The target was a homolog of the phage PhiH1 repressor protein from Halobacterium salinarum: MFPIDYHILEFYEDHDIQASPKIVAANIDYDRQYTGRRLKALAEAGLFKREGDGIYSLSDLGRGFLSGEVDPNELEE

The starting binder was an antibody Fv: VH: EVQLVESGGGLVQPGGSLRLSCAASGYISSYSSIHWVRQAPGKGLEWVARVKLSDGETSYNQKFKGRFTLSVDNSKNTAYLQMNSLRAEDTAVYYCARGTMRWWGQGTLVTVSS VL: DIQMTQSPSSLSASVGDRVTITCRSSQSIIIANLFDALHWYQQKPGKAPKLLIYTADRLQSGVPSRFSGSGSGTDFTLTISSLQPEDFATYFCSQAKSFPLTFGQGTKVEIK

Structure prediction before any mutation:
Amino acid sequence: MFPIDYHILEFYEDHDIQASPKIVAANIDYDRQYTGRRLKALAEAGLFKREGDGIYSLSDLGRGFLSGEVDPNELEE
Amino acid sequence: EVQLVESGGGLVQPGGSLRLSCAASGYISSYSSIHWVRQAPGKGLEWVARVKLSDGETSYNQKFKGRFTLSVDNSKNTAYLQMNSLRAEDTAVYYCARGTMRWWGQGTLVTVSS
Amino acid sequence: DIQMTQSPSSLSASVGDRVTITCRSSQSIIIANLFDALHWYQQKPGKAPKLLIYTADRLQSGVPSRFSGSGSGTDFTLTISSLQPEDFATYFCSQAKSFPLTFGQGTKVEIK
């Protein structure tokens, strides 16, 4: 996990939103391309869902991870 | 504020049985699990098992499989650790823990002696 | 099974000292190429363990900022930047990558 990953996760949790990497990057003050790469990696781990057209939302696993309820071995590689 | 309460510890003879309970309160998700961890007097921590509260899915430390069995009453958010064929080396404080061992109960003492 | 080895087994230090405790896993405990499933606990006599650090470097809510965690893969460190009298305790690391979950043997910190 990189520092940006926590900012991404917290942004989606705080706003309960579907958003593109462009929107996320603007709100957490990070580079758009970097934010997009991290969102892709986090989605591949199961923490986000892809809604189509470059839009992401926090998955149920992602919410459980943020709340501290998910055992680490529940996450996909 | 304690969100986990263990009970059921006590003195038991070798070969005997006890059932421990862990009552959980607060937010419960489909991923919520109760872990049991034990600590013999003056010793370190040893993970025993875990159970998911929503569906009863279990994972055991193989050391205890066959003697220890977990179950759940998800209507009460309570996990049970059934301990059979107890031995002197099972003497320990038994903790339940939640949220990948983020929150711990106070522990309940199990003493196995003749 | 993943073995967790802590060092040292015990130490004595003065109030204000910087203290480091190390934990090594027998194999990598990284999850999903994202984070290390390594946790640090403090335990005082007669009490349950208390989580200090989760996922190697994240401070648990309510834990003083003098505690920090670092490391990745197999080698991890807990640091207390300025030891306080209330930090007298035993510290454990644990891995949560795979079952059975396992703990280091503990490090007892005594204050001179």

Binder residues carry the label HC or LC, for heavy or light chain, and are numbered sequentially along each; unlabelled residues belong to the target. The site had two characters. The HC faced the acidic Glu69, Asp71 and Glu74, while the LC lay over the hydrophobic Met1, Leu42, Phe65, Pro72 and Leu75. Every structure and binding outcome here came from prediction, and none from laboratory measurement.

The first round put valine in place of LC Phe35, which lay against Met1, Phe65, Pro72 and Leu75, and tryptophan in place of LC Tyr54, a framework residue with no lasting contact. The pair came out ahead in the prediction and became the baseline. The valine kept all its partners except Pro72, and the tryptophan reached Phe65 and Leu66, plausibly burying more hydrophobic surface.

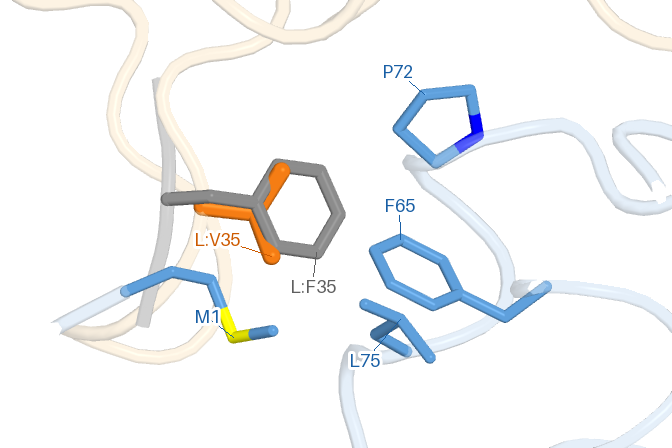
Valine (orange) in place of LC Phe35 (gray), with the target's Met1, Phe65, Pro72 and Leu75 (blue). Each close-up shows one of several predicted models, with close polar atoms joined by dashes; the discussion ignores those that don't recur across predictions.

Next came valine in place of LC Ile31, which touched Pro72, Asn73, Leu75 and Glu76, and tyrosine in place of LC Leu101, which had no steady partner. This was a better predicted binder, and both substitutions were kept. The valine held only Pro72 in this model, but the tyrosine hydrogen-bonded to Asp71 and Asn73. Those new bonds seemed the likelier source of the gain.

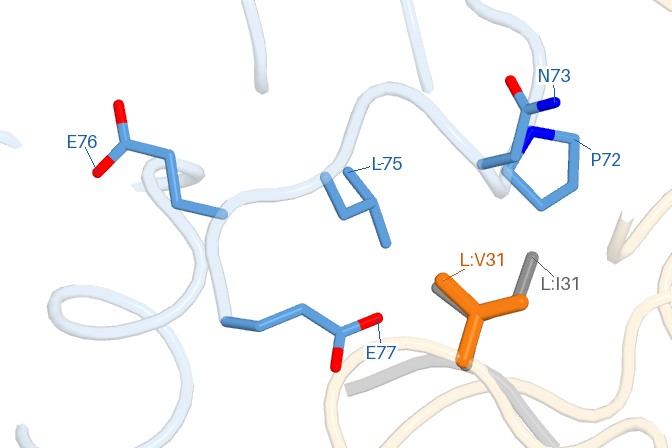
Valine in place of LC Ile31, with Pro72, Asn73, Leu75, Glu76 and Glu77.

Round three tried arginine in place of HC His35, which grazed Asp71, and glutamine in place of HC Arg102, which rested on Gly68. The design fell behind the baseline in the prediction. The arginine formed a salt bridge with Asp71 and the glutamine bonded to the Ser67 backbone, but the pose shifted and HC Trp103 left Gly68. That rearrangement may have cost more than the bonds repaid.

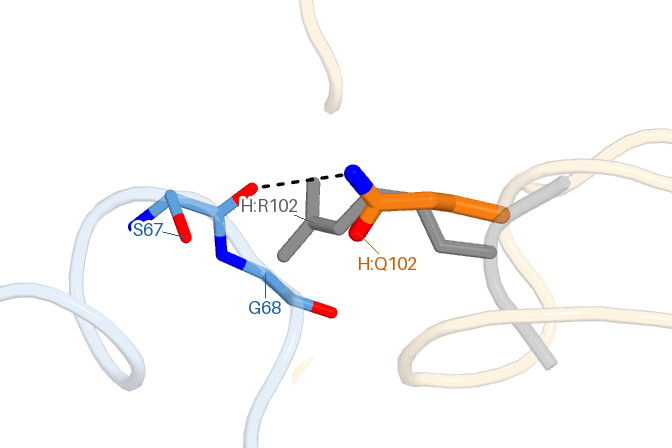
Glutamine in place of HC Arg102, with Ser67 and Gly68.

HC Ser32 hydrogen-bonded to Glu69, and LC Phe99 only brushed Asn73. Glutamine in place of the first and tyrosine in place of the second were predicted to be tolerated, leaving the baseline as it was. The glutamine bonded to the Glu69 backbone and the tyrosine to Asn73, while HC Arg98 lost its salt bridge to Glu69. Gains and losses apparently cancelled.

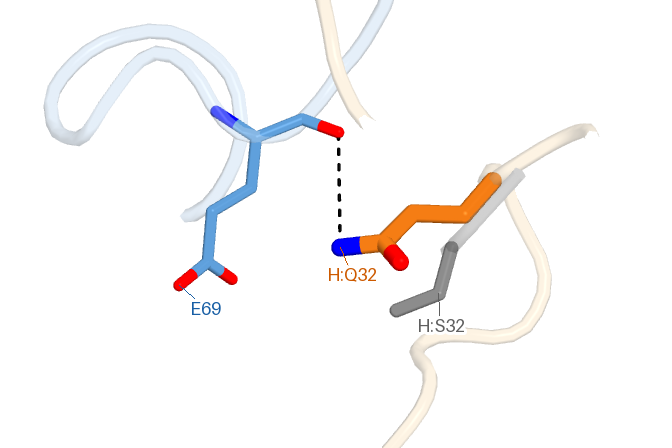
Glutamine in place of HC Ser32, with Glu69.

Round five set phenylalanine in place of HC His35, at the fringe of Asp71, and serine in place of HC Thr100, which touched Asp71 and Pro72 and shared a backbone hydrogen bond with Gly68. The prediction came out about level, and neither was adopted. The phenylalanine remained marginal, and the serine seemed to trade the Gly68 bond and Pro72 contact for a bond to Asp71.

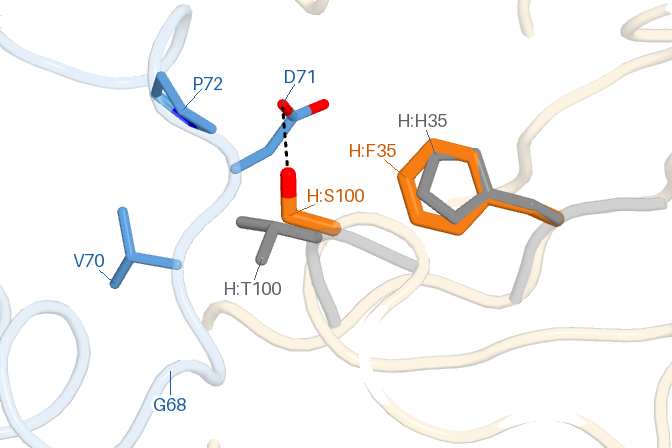
Serine in place of HC Thr100 and phenylalanine in place of HC His35, with Gly68, Val70, Asp71 and Pro72.

Then came aspartate in place of HC Ser33, which had no regular contact, and lysine in place of HC Arg102, beside Gly68. Predicted binding hardly moved, so the baseline stood. The aspartate brought negative charge close to Asp71 and Glu74, a repulsion perhaps offset by the lysine's bond to the Ser67 backbone.

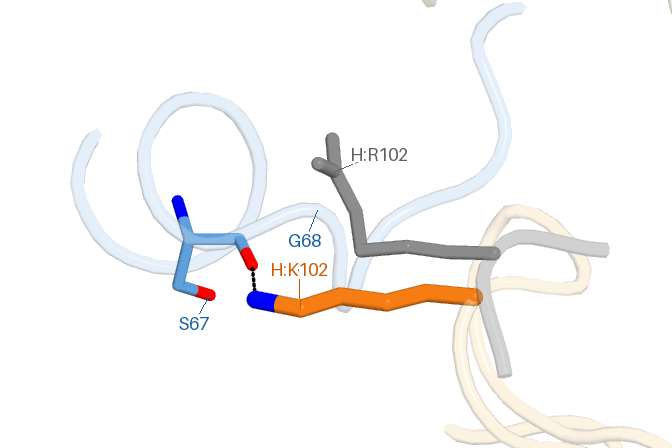
Lysine in place of HC Arg102, with Ser67 and Gly68.

Round seven placed tyrosine at HC Arg98, the salt-bridge partner of Glu69, and glutamine at HC Thr100, which met Gly68, Asp71 and Pro72. The result was expected to be a weaker binder. Although the glutamine bonded to the Gly68 and Val70 backbones, the tyrosine offered Glu69 only a neutral hydrogen bond, and HC Ser32 slipped to that residue's backbone. Poorer pairing of the acid was one plausible cause.

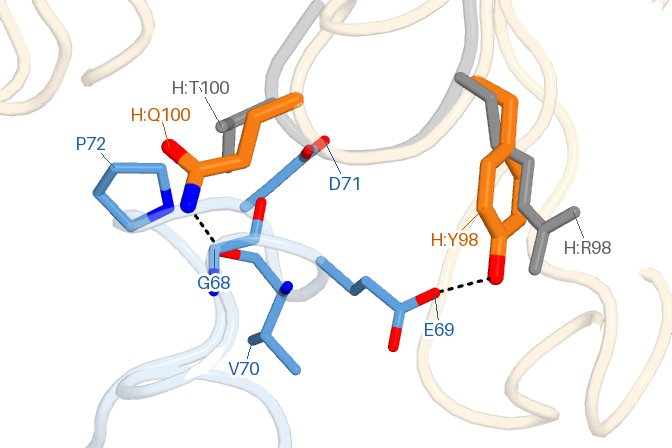
Glutamine in place of HC Thr100 and tyrosine in place of HC Arg98, with Gly68, Glu69, Val70, Asp71 and Pro72.

A single substitution followed: arginine in place of HC Gly99, which lay just within reach of Gly68 and Glu69. It was predicted to be damaging. The arginine did form a salt bridge with Glu69, but HC Trp103 lost Gly68. Glu69 already had a positive partner, and the loop may have needed glycine's small size or flexibility.

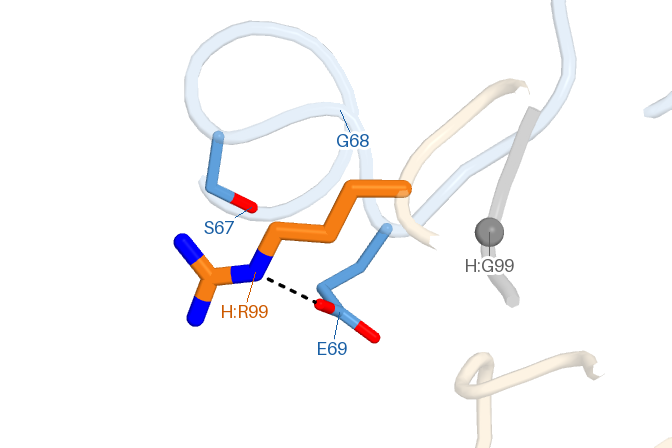
Arginine in place of HC Gly99, with Ser67, Gly68 and Glu69.

Round nine restored tyrosine in place of LC Trp54, which covered Phe65 and Leu66, and put arginine in place of LC Gln60, which stood clear of the target. This made a poorer predicted binder. Neither new residue found a steady partner, and LC Val35 lost Leu75. The result suggested that the larger tryptophan ring mattered, though the arginine could have contributed.

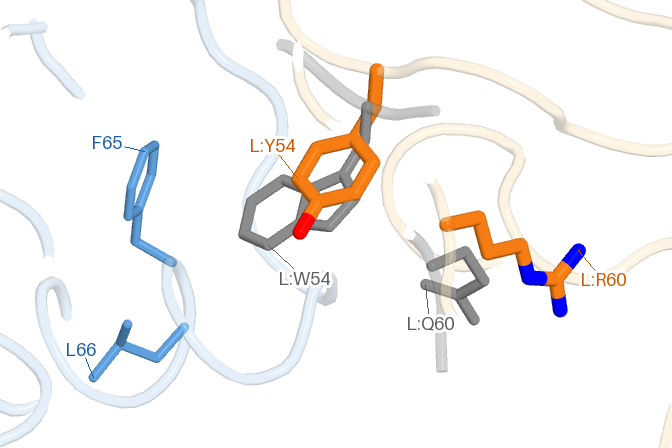
Tyrosine in place of LC Trp54 and arginine in place of LC Gln60, with Phe65 and Leu66.

Round ten changed one residue, with leucine in place of LC Ala96, which sat against Pro72. The substitution was predicted to be advantageous and joined the baseline. Pro72 remained the only partner, so the larger side chain probably filled the space beside the proline ring more snugly.

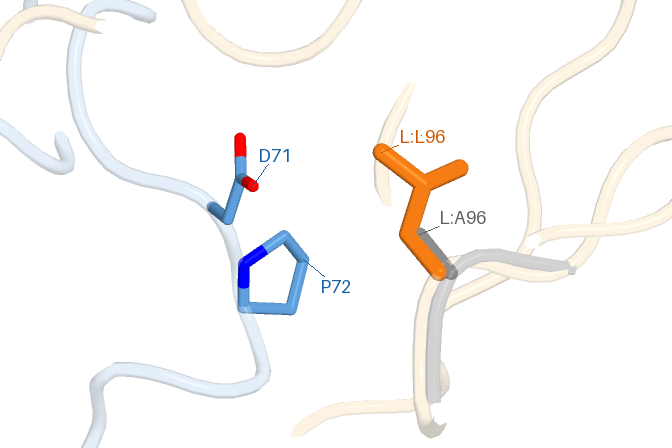
Leucine in place of LC Ala96, with Asp71 and Pro72.

LC Leu34 touched Leu42 and Met1, bonding to the latter backbone to backbone, while LC Phe99 skimmed Asn73. With methionine and glutamine in their respective places, the design came out behind in the prediction. The methionine added Ala41 and Ala45, but the glutamine made no lasting contact, and the salt bridge from HC Arg50 to Glu74 disappeared. Losses around Asn73 and Glu74 may have outweighed the extra packing.

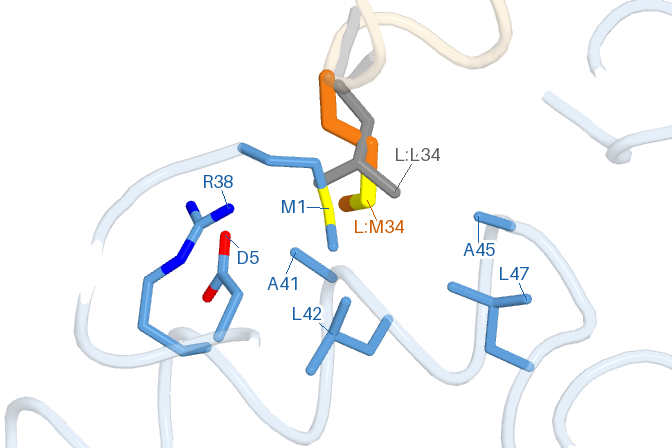
Methionine in place of LC Leu34, with Met1, Asp5, Arg38, Ala41, Leu42, Ala45 and Leu47.

Round twelve tried tyrosine in place of HC Thr100, which met Gly68 and Val70 through Pro72, and leucine in place of HC Trp103, which lay on Gly68 and Glu69. A much weaker binder was expected. The tyrosine extended to Phe65, but the leucine lost hold of the target. Removing the broad ring, crowding the loop, or both could have been responsible.

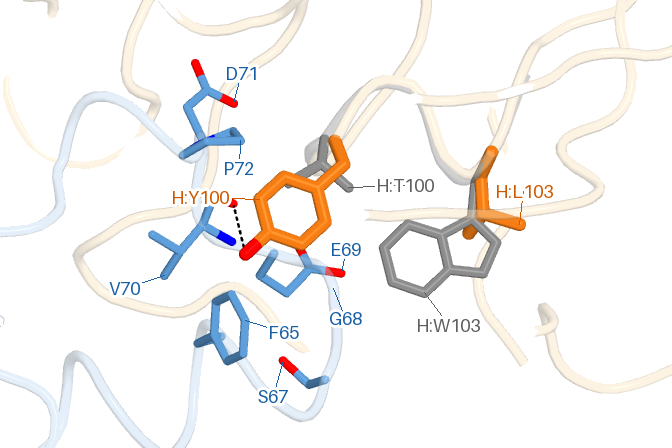
Tyrosine in place of HC Thr100 and leucine in place of HC Trp103, with Phe65 and Ser67 through Pro72.

Next were leucine in place of LC Val35, which touched Met1, Phe65 and Leu75, and tyrosine in place of LC Leu96, on Pro72. The prediction put this pair far behind. The tyrosine still met Pro72, but the leucine kept only Phe65, LC Trp54 lost Phe65, and HC Arg50 lost Glu74. Two enlargements together probably overfilled the hydrophobic patch.

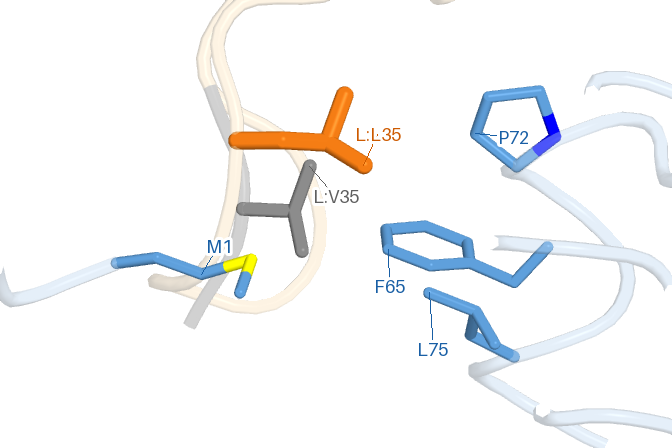
Leucine in place of LC Val35, with Met1, Phe65, Pro72 and Leu75.

Round fourteen put lysine in place of HC Arg50, which bridged Asp71 and Glu74, and aspartate in place of HC Thr100, still against Gly68 and Val70 through Pro72. The design was expected to be a stronger binder and became the baseline. The lysine kept both salt bridges and also packed against Asp71, while the aspartate touched only Gly68, preserving the backbone bond. The contacts did not clearly explain the gain.

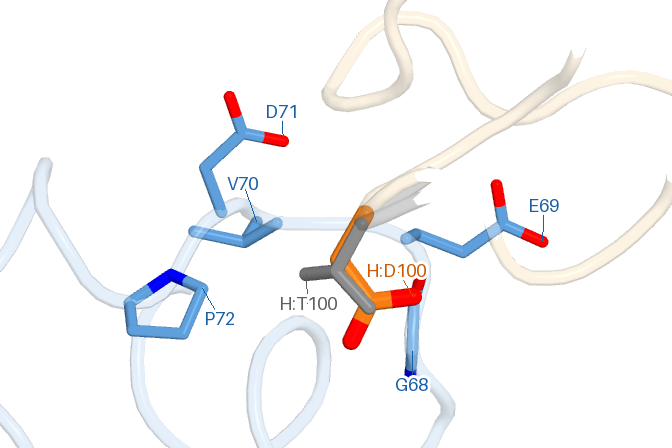
Aspartate in place of HC Thr100, with Gly68, Glu69, Val70, Asp71 and Pro72.

Then came glycine in place of LC Asn33, which had no stable partner, and phenylalanine in place of LC Leu34, on Met1 and Leu42. They were predicted to be tolerated, without advantage, and were not kept. The phenylalanine retained the Met1 backbone bond and added Ala45, suggesting room for a ring but little reward.

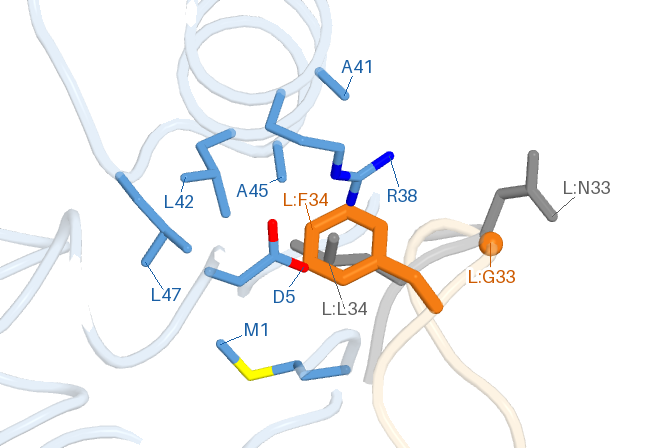
Phenylalanine in place of LC Leu34 and glycine in place of LC Asn33, with Met1, Asp5, Arg38, Ala41, Leu42, Ala45 and Leu47.

The best design was therefore that of round fourteen, a far better predicted binder than the start, with a confidently modelled interface. It carried HC Lys50 and Asp100, and LC Val31, Val35, Trp54, Leu96 and Tyr101: VH: EVQLVESGGGLVQPGGSLRLSCAASGYISSYSSIHWVRQAPGKGLEWVAKVKLSDGETSYNQKFKGRFTLSVDNSKNTAYLQMNSLRAEDTAVYYCARGDMRWWGQGTLVTVSS VL: DIQMTQSPSSLSASVGDRVTITCRSSQSIIVANLVDALHWYQQKPGKAPKLLIWTADRLQSGVPSRFSGSGSGTDFTLTISSLQPEDFATYFCSQLKSFPYTFGQGTKVEIK

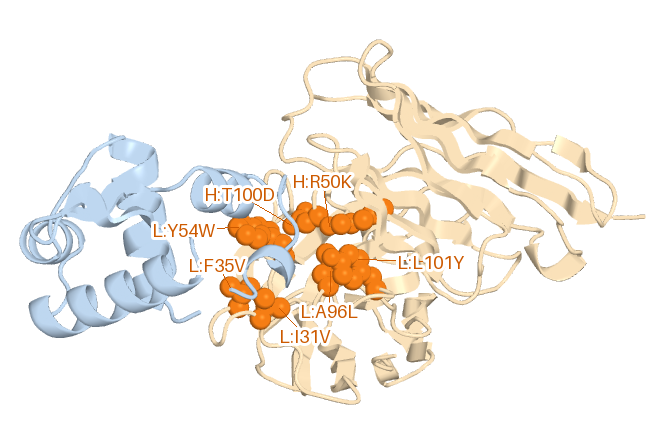
The final complex, with the target pale blue, the binder pale orange and the side chains that differ from the start as orange spheres.

For this target, the predictions favored positive partners for the exposed acids: HC Lys50 at Asp71 and Glu74, HC Lys52 at Glu74, HC Arg98 at Glu69 and LC Arg58 at Glu10. Alongside them, HC Ser32 bonded to Glu69 and LC Tyr101 to Asp71 and Asn73. The Gly68 loop suited glycine at HC 99, a short side chain at HC 100 and tryptophan at HC 103. The hydrophobic surface suited LC Leu34 at Met1 and Leu42, compact LC Val35 at Met1 and Phe65, broad LC Trp54 at Phe65 and Leu66, and LC Leu96 at Pro72.

The predictions disfavored extra arginines at HC 35 or 99, long or bulky side chains at HC 100, giving up either tryptophan, and enlarging LC Val35 and LC Leu96 together. Most of these lessons rested on paired substitutions, with only those at HC 99 and the leucine at LC 96 tested alone.